# Mutating a minibinder against CheD

The target is the probable chemoreceptor glutamine deamidase CheD from Chloroflexota.

Target sequence: MRAEQENVVVGLGEIKITKDPQVVLTCLGLGSCIGLAAYDPVTRVAAMAHIVLPADKGTTGHSQSPAKYANTAIPALLQEMKAHGGTLGRIVVKLAGGARMSLAAGLDSIFKIGEQNVAATTEALKAAGIRVAASDTGGEQGRTMKLYTESGQVTVVTAGTKTNEL

Starting binder: QSESLSEMLKRIKKILKKAVEKNPKPETPKEFREDAEKLAKELKRLMKDNPDEFKDVEEEIDEILEYFIEMENVENLVFLRKQ

Predicted structure:
């Protein structure tokens, strides 16, 4: 029997790390949120973050939920990847999400949460010296992102379309 | 008689918190959309007229946005499953 793949859901404001080749890290139902998939192809360390908001202003300097904000989630994810054998120069990052918030169009016109999440995520990655290898961001439709730990493959399913490989 | 911004934020937070704590619905209730539009209107006015007061409530607004984002996630799960 071929090895069965185990979907591991990365919830809103969570980061998950694995080296288990049977695991598929999954961000379900991305709207304005960003799914960030990071993979070291040599050590096969896989990580995924489900980023909700662009910035924690950080009155204490340490967020209770660092995974929730783009500016704190990316340093935290990279630190965890390093602790599990990842090397910054090898990490490949791919992004999905950042759609307009359809539930609250009036609030979206003010805050542009999806657009701001893309911008903040991109800026935090740039500050860490990491280039985005591929992305499927913006628009108005929901997405589900999967990172296959065995291969580093990232797929995105967008509402109304077929699965795309990034 | 109009609702103050503080009263609106408290009411919206309570409604959203209850909705999030229960099983997700296929569609977001109409009152959530109406409350979001009311909030947007009041925030536009506050930002134009009193931008410093807006900064005083940024964290509360982020909490409310998180609840709306959570409901958005539920809606997206429903739409993606219909494919």
């Amino acid at each position: 029997m071929r090895a069965e793949q185990e979907n591991v859901v990365v919830g809103l404001g969570e980061i998950k790390i694995t080296k288990d080749p049977q695991v598929v890290l999954t961000c379900l139902g991305l709207g304005s949120c960003i799914g960030l998939a990071a993979y070291d192809p040599v050590t096969r360390v896989a990580a995924m973050a489900h980023i909700v908001l662009p910035a924690d202003k950080g009155t204490t300097g340490h967020s209770q939920s660092p995974a929730k904000y783009a500016n704190t989630a990316i340093p935290a994810l990279l630190q965890e990847m390093k602790a599990h054998g990842g090397t910054l120069g090898r990490i490949v990052v791919k992004l999905a999400g950042g759609a307009r918030m359809s539930l609250a169009a009036g609030l979206d016109s003010i805050f542009k949460i999806g657009e701001q999440n893309v911008a903040a995520t991109t800026e935090a990655l740039k500050a860490a010296g990491i280039r985005v290898a591929a992305s499927d961001t913006g628009g108005e439709q929901g997405r589900t992102m999967k990172l296959y730990t065995e291969s580093g493959q990232v797929t995105v399913v967008t509402a109304g379309t077929k699965t795309n490989e990034l | 008689q109009s609702e103050s911004l503080s009263e609106m934020l408290k009411r919206i937070k309570k409604i959203l918190k209850k909705a999030v704590e229960k099983n997700p619905k296929p569609e977001t209730p109409k009152e959530f959309r109406e409350d979001a539009e009311k909030l947007a209107k009041e925030l536009k006015r506050l930002m134009k007229d009193n931008p410093d007061e807006f900064k005083d409530v940024e964290e509360e607004i982020d909490e409310i946005l998180e609840y709306f984002i959570e409901m958005e996630n539920v809606e997206n799960l429903v739409f993606l499953r219909k494919q």

All structures and changes in binding here are computed predictions, not measurements.

## Round 1

Problem: What do p.Ala40Ile in binder helix 2 and p.Asn73Ile in helix 3 do?

Solution: They are predicted to be damaging, so the starting binder remains the template, the best design so far. Ile40 keeps alanine's contacts, but Ile73 cannot reproduce asparagine's hydrogen bonds to the target backbone at Leu28 and Gly29, a plausible cost.

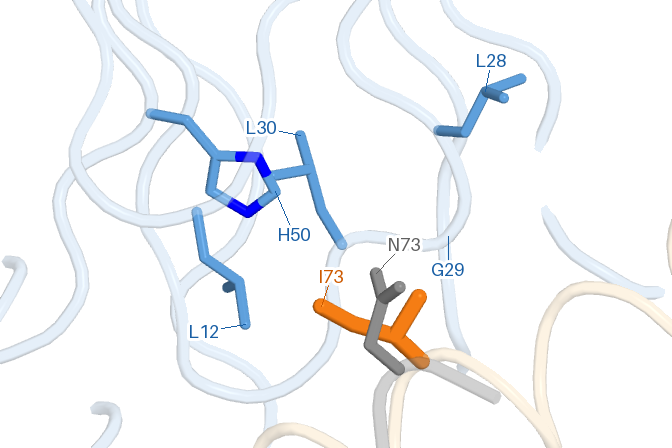
p.Asn73Ile (old side chain gray, new orange) near target Leu12, Leu28 and Gly29 (blue). These views use one predicted model apiece and draw its polar contacts as dashes; a bond that most other predictions lack is treated as absent in the text.

## Round 2

Problem: How does p.Ala40Ile fare alongside helix 3 mutations p.Glu66Asp, p.Asn73Leu and p.Leu80Trp?

Solution: The set is predicted to be severely damaging. No reliable bound arrangement emerges, leaving the cause uncertain, although leucine also lacks the hydrogen-bonding amide of binder Asn73.

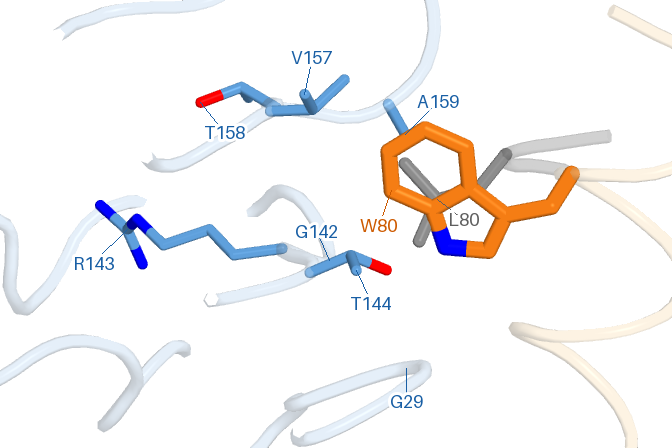
p.Leu80Trp with target Arg143, Val157 and Ala159.

## Round 3

Problem: What follows from p.Phe68Arg, p.Leu77Glu and p.Leu80Ser in helix 3?

Solution: A damaging effect is predicted. The binder shifts, and Arg68 trades phenylalanine's contacts with target Leu103 and Leu107 for hydrogen bonds to Ser32 and Val52. Binder positions 77 and 80 disengage, so lost hydrophobic contact may outweigh the new bonds.

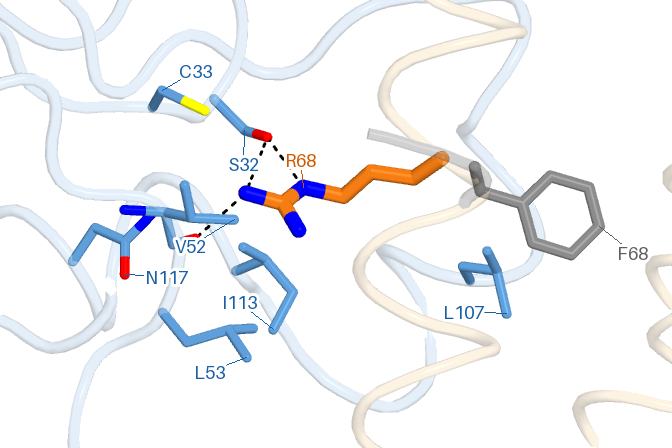
p.Phe68Arg with target Ser32, Val52 and Leu107.

## Round 4

Problem: What happens with p.Leu39Lys in helix 2 and p.Ile61Val, p.Phe68Met and p.Glu75Lys in helix 3?

Solution: These are predicted to be strongly damaging. Binder position 39 loses target Leu107, and Met68 leaves target Leu103 while reaching Met101 and Ala104. Other contacts appear too, so the size of the drop is unexplained.

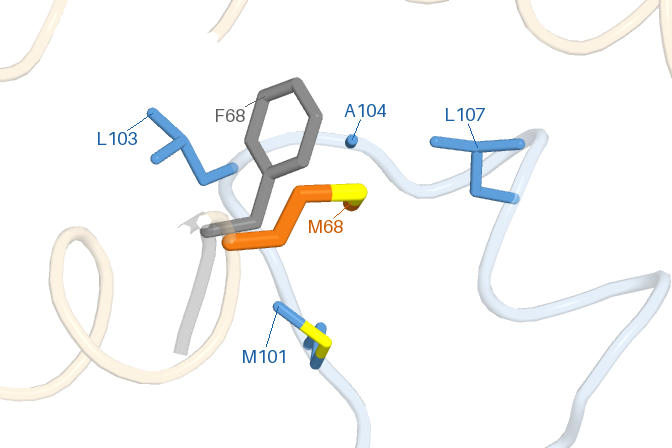
p.Phe68Met beside target Met101, Leu103, Ala104 and Leu107.

## Round 5

Problem: How do p.Glu75Leu and p.Asn76Ile in helix 3 affect binding?

Solution: The pair is predicted to be advantageous and enters the template. Leu75 rests against target Leu103, which glutamate only grazes. Ile76 gives up a hydrogen bond to target Gly29 but still touches it, adding Met101 and Gly142. Burying more nonpolar surface probably helps, though neither mutation is tested alone.

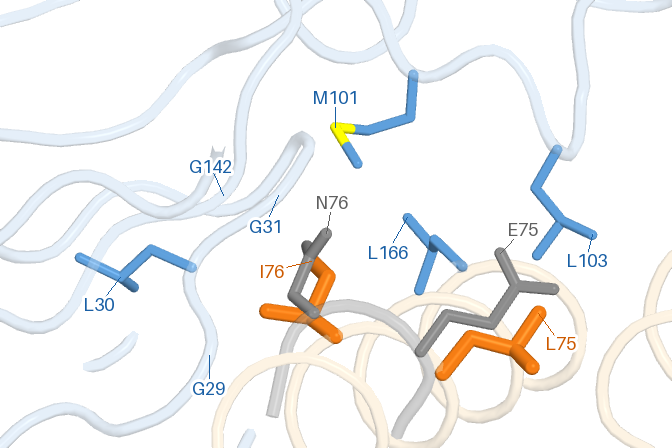
p.Asn76Ile and p.Glu75Leu with target Gly29, Met101, Leu103 and Gly142.

## Round 6

Problem: What results from p.Glu59Leu, p.Glu72Tyr and p.Phe79Thr along helix 3?

Solution: They are predicted to be highly damaging, and the binder cannot be placed with confidence. The template's Glu72 hydrogen-bonds to target Ser32; a bulky tyrosine may not fit there, but the other mutations could share the blame.

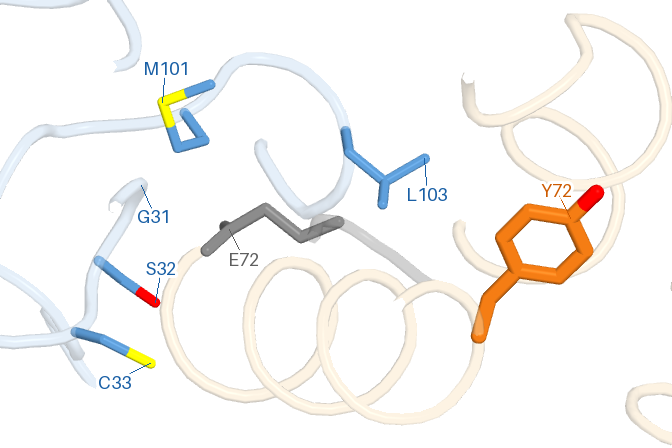
p.Glu72Tyr overlaid on the template's pose, near target Gly31, Ser32 and Met101.

## Round 7

Problem: What about p.Lys44Ile in helix 2, with p.Glu59Asp and p.Leu77Gln in helix 3?

Solution: Predicted to be advantageous together, all three are carried forward. Ile44 exchanges a hydrogen bond to target Ser109 for contact with Leu107, plausibly suiting that hydrophobic stretch. Binder Asp59 gains a hydrogen bond to the target's Gly58 backbone, while Gln77 keeps contact with target Leu28.

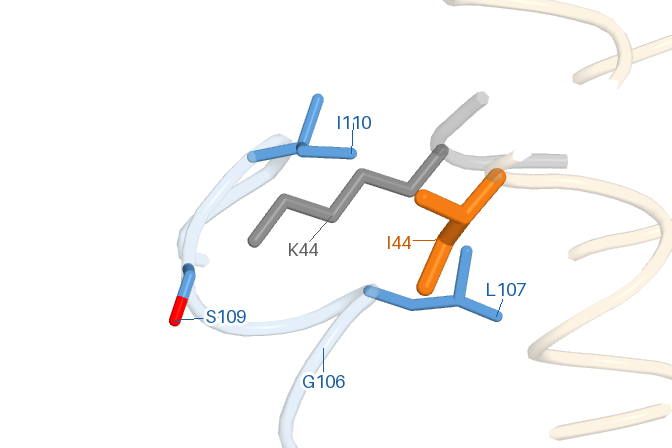
p.Lys44Ile beside target Gly106, Leu107, Ser109 and Ile110.

## Round 8

Problem: How does the template respond to p.Ala36Ile in helix 2 and p.Leu65Phe in helix 3?

Solution: The change is predicted to be damaging. Position 36 still meets target Leu103, and Phe65 adds target Met101, Leu107 and Ile113 to its Phe111 contact. Crowding is possible, but the contacts do not explain the decline.

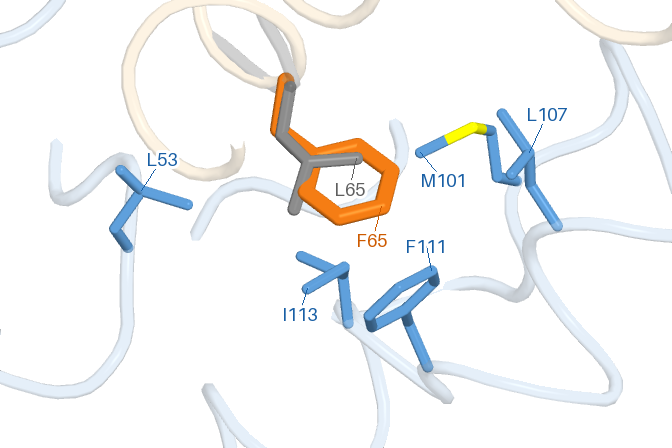
p.Leu65Phe among target Met101, Leu107, Phe111 and Ile113.

## Round 9

Problem: What do p.Asp59Ser, p.Phe68Lys and p.Asn73Asp do in helix 3?

Solution: A severely damaging effect is predicted. Although Lys68 forms a salt bridge with target Asp108, binder positions 59 and 73 lose their hydrogen bonds to the target backbone. Aspartate lacks asparagine's donor group, and placing charges beside target leucines may also be costly.

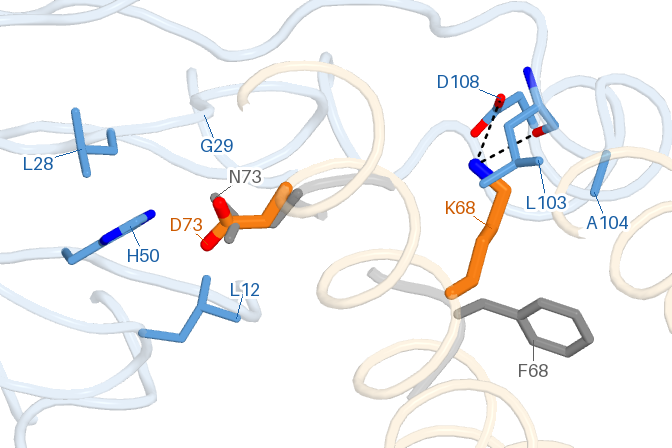
p.Phe68Lys and p.Asn73Asp with target Leu28, Gly29, Leu103 and Asp108.

## Round 10

Problem: How do p.Arg33Lys, p.Glu37Gln and p.Leu39Ile in helix 2 fare?

Solution: They are predicted to be tolerated, with little net change, and are not kept. Positions 33 and 37 still touch target Leu103, and position 39 makes no lasting contact either way. Arginine's lost hydrogen bond to target Ser102 appears dispensable.

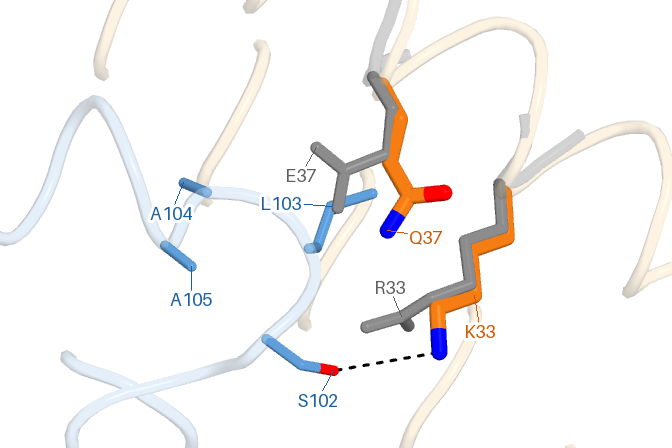
p.Glu37Gln and p.Arg33Lys near target Ser102, Leu103 and Ala104.

## Round 11

Problem: What comes of p.Leu43Phe and p.Met47Leu in helix 2, plus p.Glu66Val and p.Phe79Lys in helix 3?

Solution: This combination is predicted to be advantageous and becomes the template. Phe43 now reaches target Phe111 as well as Leu107, and Val66 replaces a salt bridge to target Lys68 with contact to Leu53. Binder Leu47 retains target Phe111 but loses Ile110, and binder Lys79 retains target Ala159. Better hydrophobic fit may contribute, as may new hydrogen bonds from binder Asp62 and Gln83.

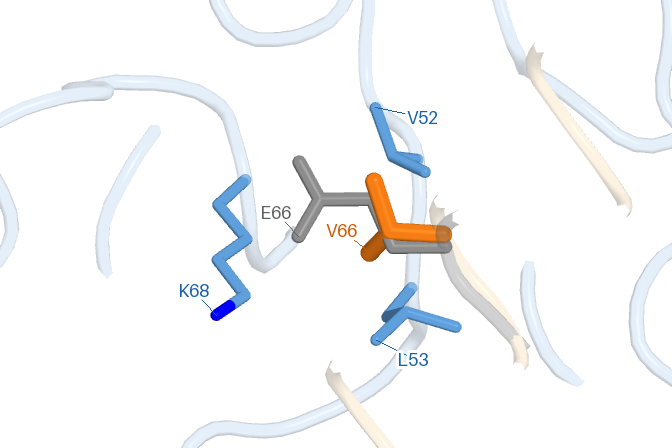
p.Glu66Val beside target Val52, Leu53 and Lys68.

## Round 12

Problem: What is the effect of p.Glu21Asp in helix 1 and p.Asn50His in a loop?

Solution: The pair is predicted to be neutral, and the template stands. Neither position steadily engages the target before or after, which probably explains the result.

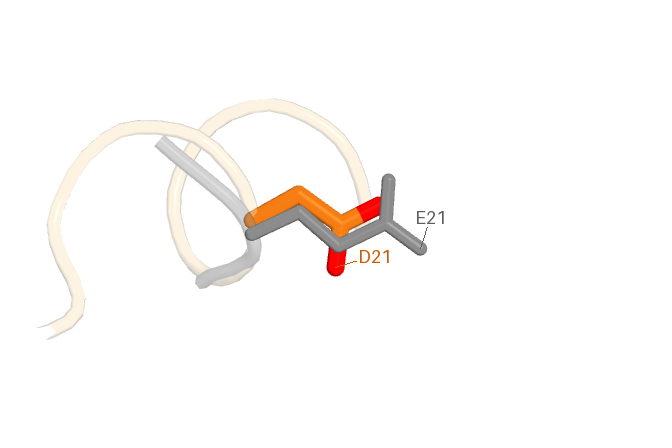
p.Glu21Asp, with no target residue near enough to draw.

## Round 13

Problem: What if helix 3 receives p.Glu58Asp, p.Asp59Thr, p.Ile69Tyr and p.Ile76Trp?

Solution: Together they are predicted to be damaging. Both aromatic rings touch more target residues than the isoleucines do, but Asp58 loses target Lys57, and binder Asp62 loses its hydrogen bond to target Tyr69. The added bulk may disturb neighboring interactions.

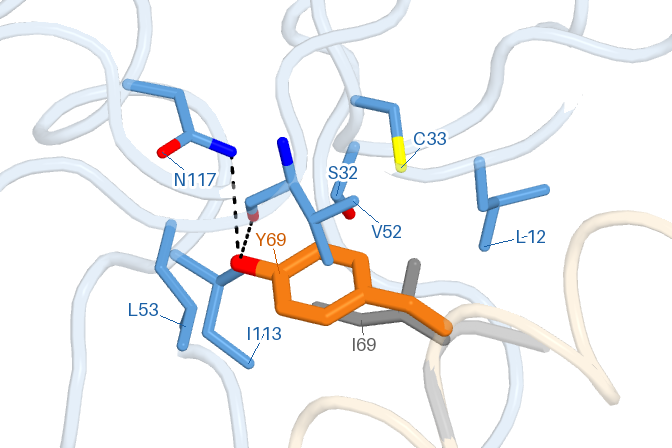
p.Ile69Tyr among target Ser32, Cys33, Val52, Leu53 and Ile113.

## Round 14

Problem: How do p.Pro29Ala and p.Leu46Ala in helix 2 affect binding?

Solution: They are predicted to be tolerated without clear gain, so the template is unchanged. Neither site has a persistent target contact, with or without alanine. Binder Arg33 loses its hydrogen bond to target Ser102, again at little apparent cost.

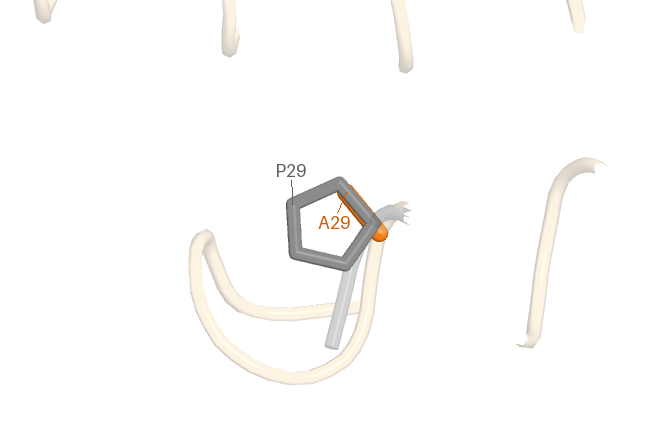
p.Pro29Ala, with no target residue within drawing range.

## Round 15

Problem: What follows from N-terminal p.Gln1Ser with p.Val57Ala, p.Asp62Glu and p.Glu70Arg in helix 3?

Solution: The predicted effect is roughly neutral, and none is adopted. Glu62 adds a salt bridge to target Lys68, and position 70 still touches target Leu12. Binder Glu72 loses target Gly31 and part of its bonding to Ser32, perhaps offsetting the gain.

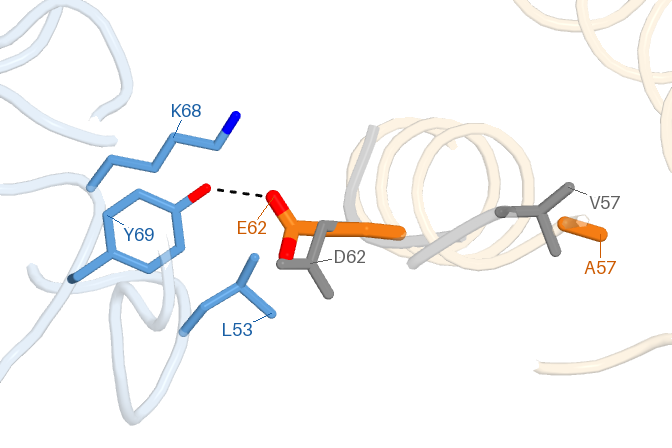
p.Asp62Glu and p.Val57Ala with target Leu53, Lys68 and Tyr69.

## Round 16

Problem: What happens with p.Leu47Ile in helix 2, p.Glu63Ala and p.Phe68Thr in helix 3, and C-terminal p.Gln83Arg?

Solution: The set is predicted to be strongly damaging. Arg83 loses glutamine's hydrogen bonds to the target backbone at Thr158, Gly160 and Thr161. Binder Thr68 no longer reaches target Leu103, and Ile47 only brushes target Phe111. Any of these losses could contribute.

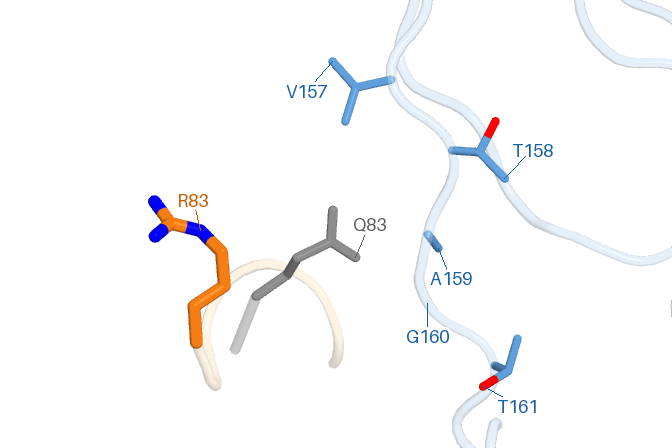
p.Gln83Arg near target Thr158, Ala159, Gly160 and Thr161.

## What CheD wants from a binder

The best design is the round 11 template, which combines the mutations of rounds 5, 7 and 11 and is predicted to bind far better than the start.

Final binder: QSESLSEMLKRIKKILKKAVEKNPKPETPKEFREDAEKLAKEFIRLLKDNPDEFKDVEDEIDEILVYFIEMENVLIQVKLRKQ

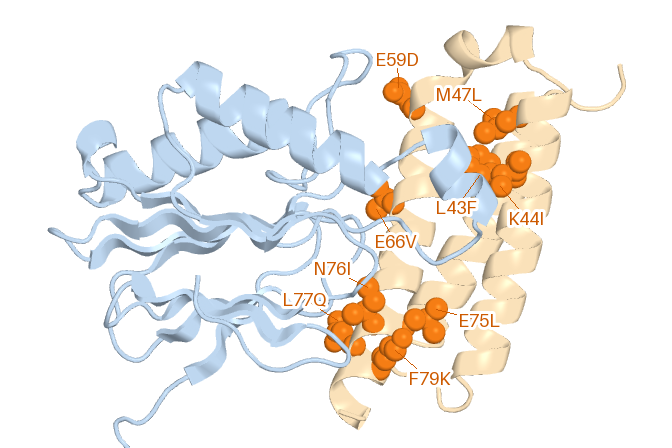
The final complex, with the target pale blue, the binder pale orange and side chains that differ from the start as orange spheres.

The predictions favor hydrophobic side chains facing target Leu103, Leu107, Ile110 and Phe111, supplied by binder Phe43, Ile44, Leu47, Ile61, Leu65 and Phe68. They also favor modest aliphatic residues at binder positions 66 and 69, against target Leu53 and Val52, and at 76, against target Gly29.

Where the target's loops expose backbone, the favored designs keep polar partners: binder Glu72 for target Ser32, Asn73 for target Leu28 and Gly29, and Gln83 for the target stretch from Thr158 to Thr161.

Every variant replacing binder Phe68 or Asn73 is predicted to be damaging, as are those placing aromatic rings at 65, 69, 72, 76 or 80. These changes seem best avoided, although all come with other mutations, so individual blame remains an inference. Extra contacts or salt bridges do not by themselves ensure better predicted binding.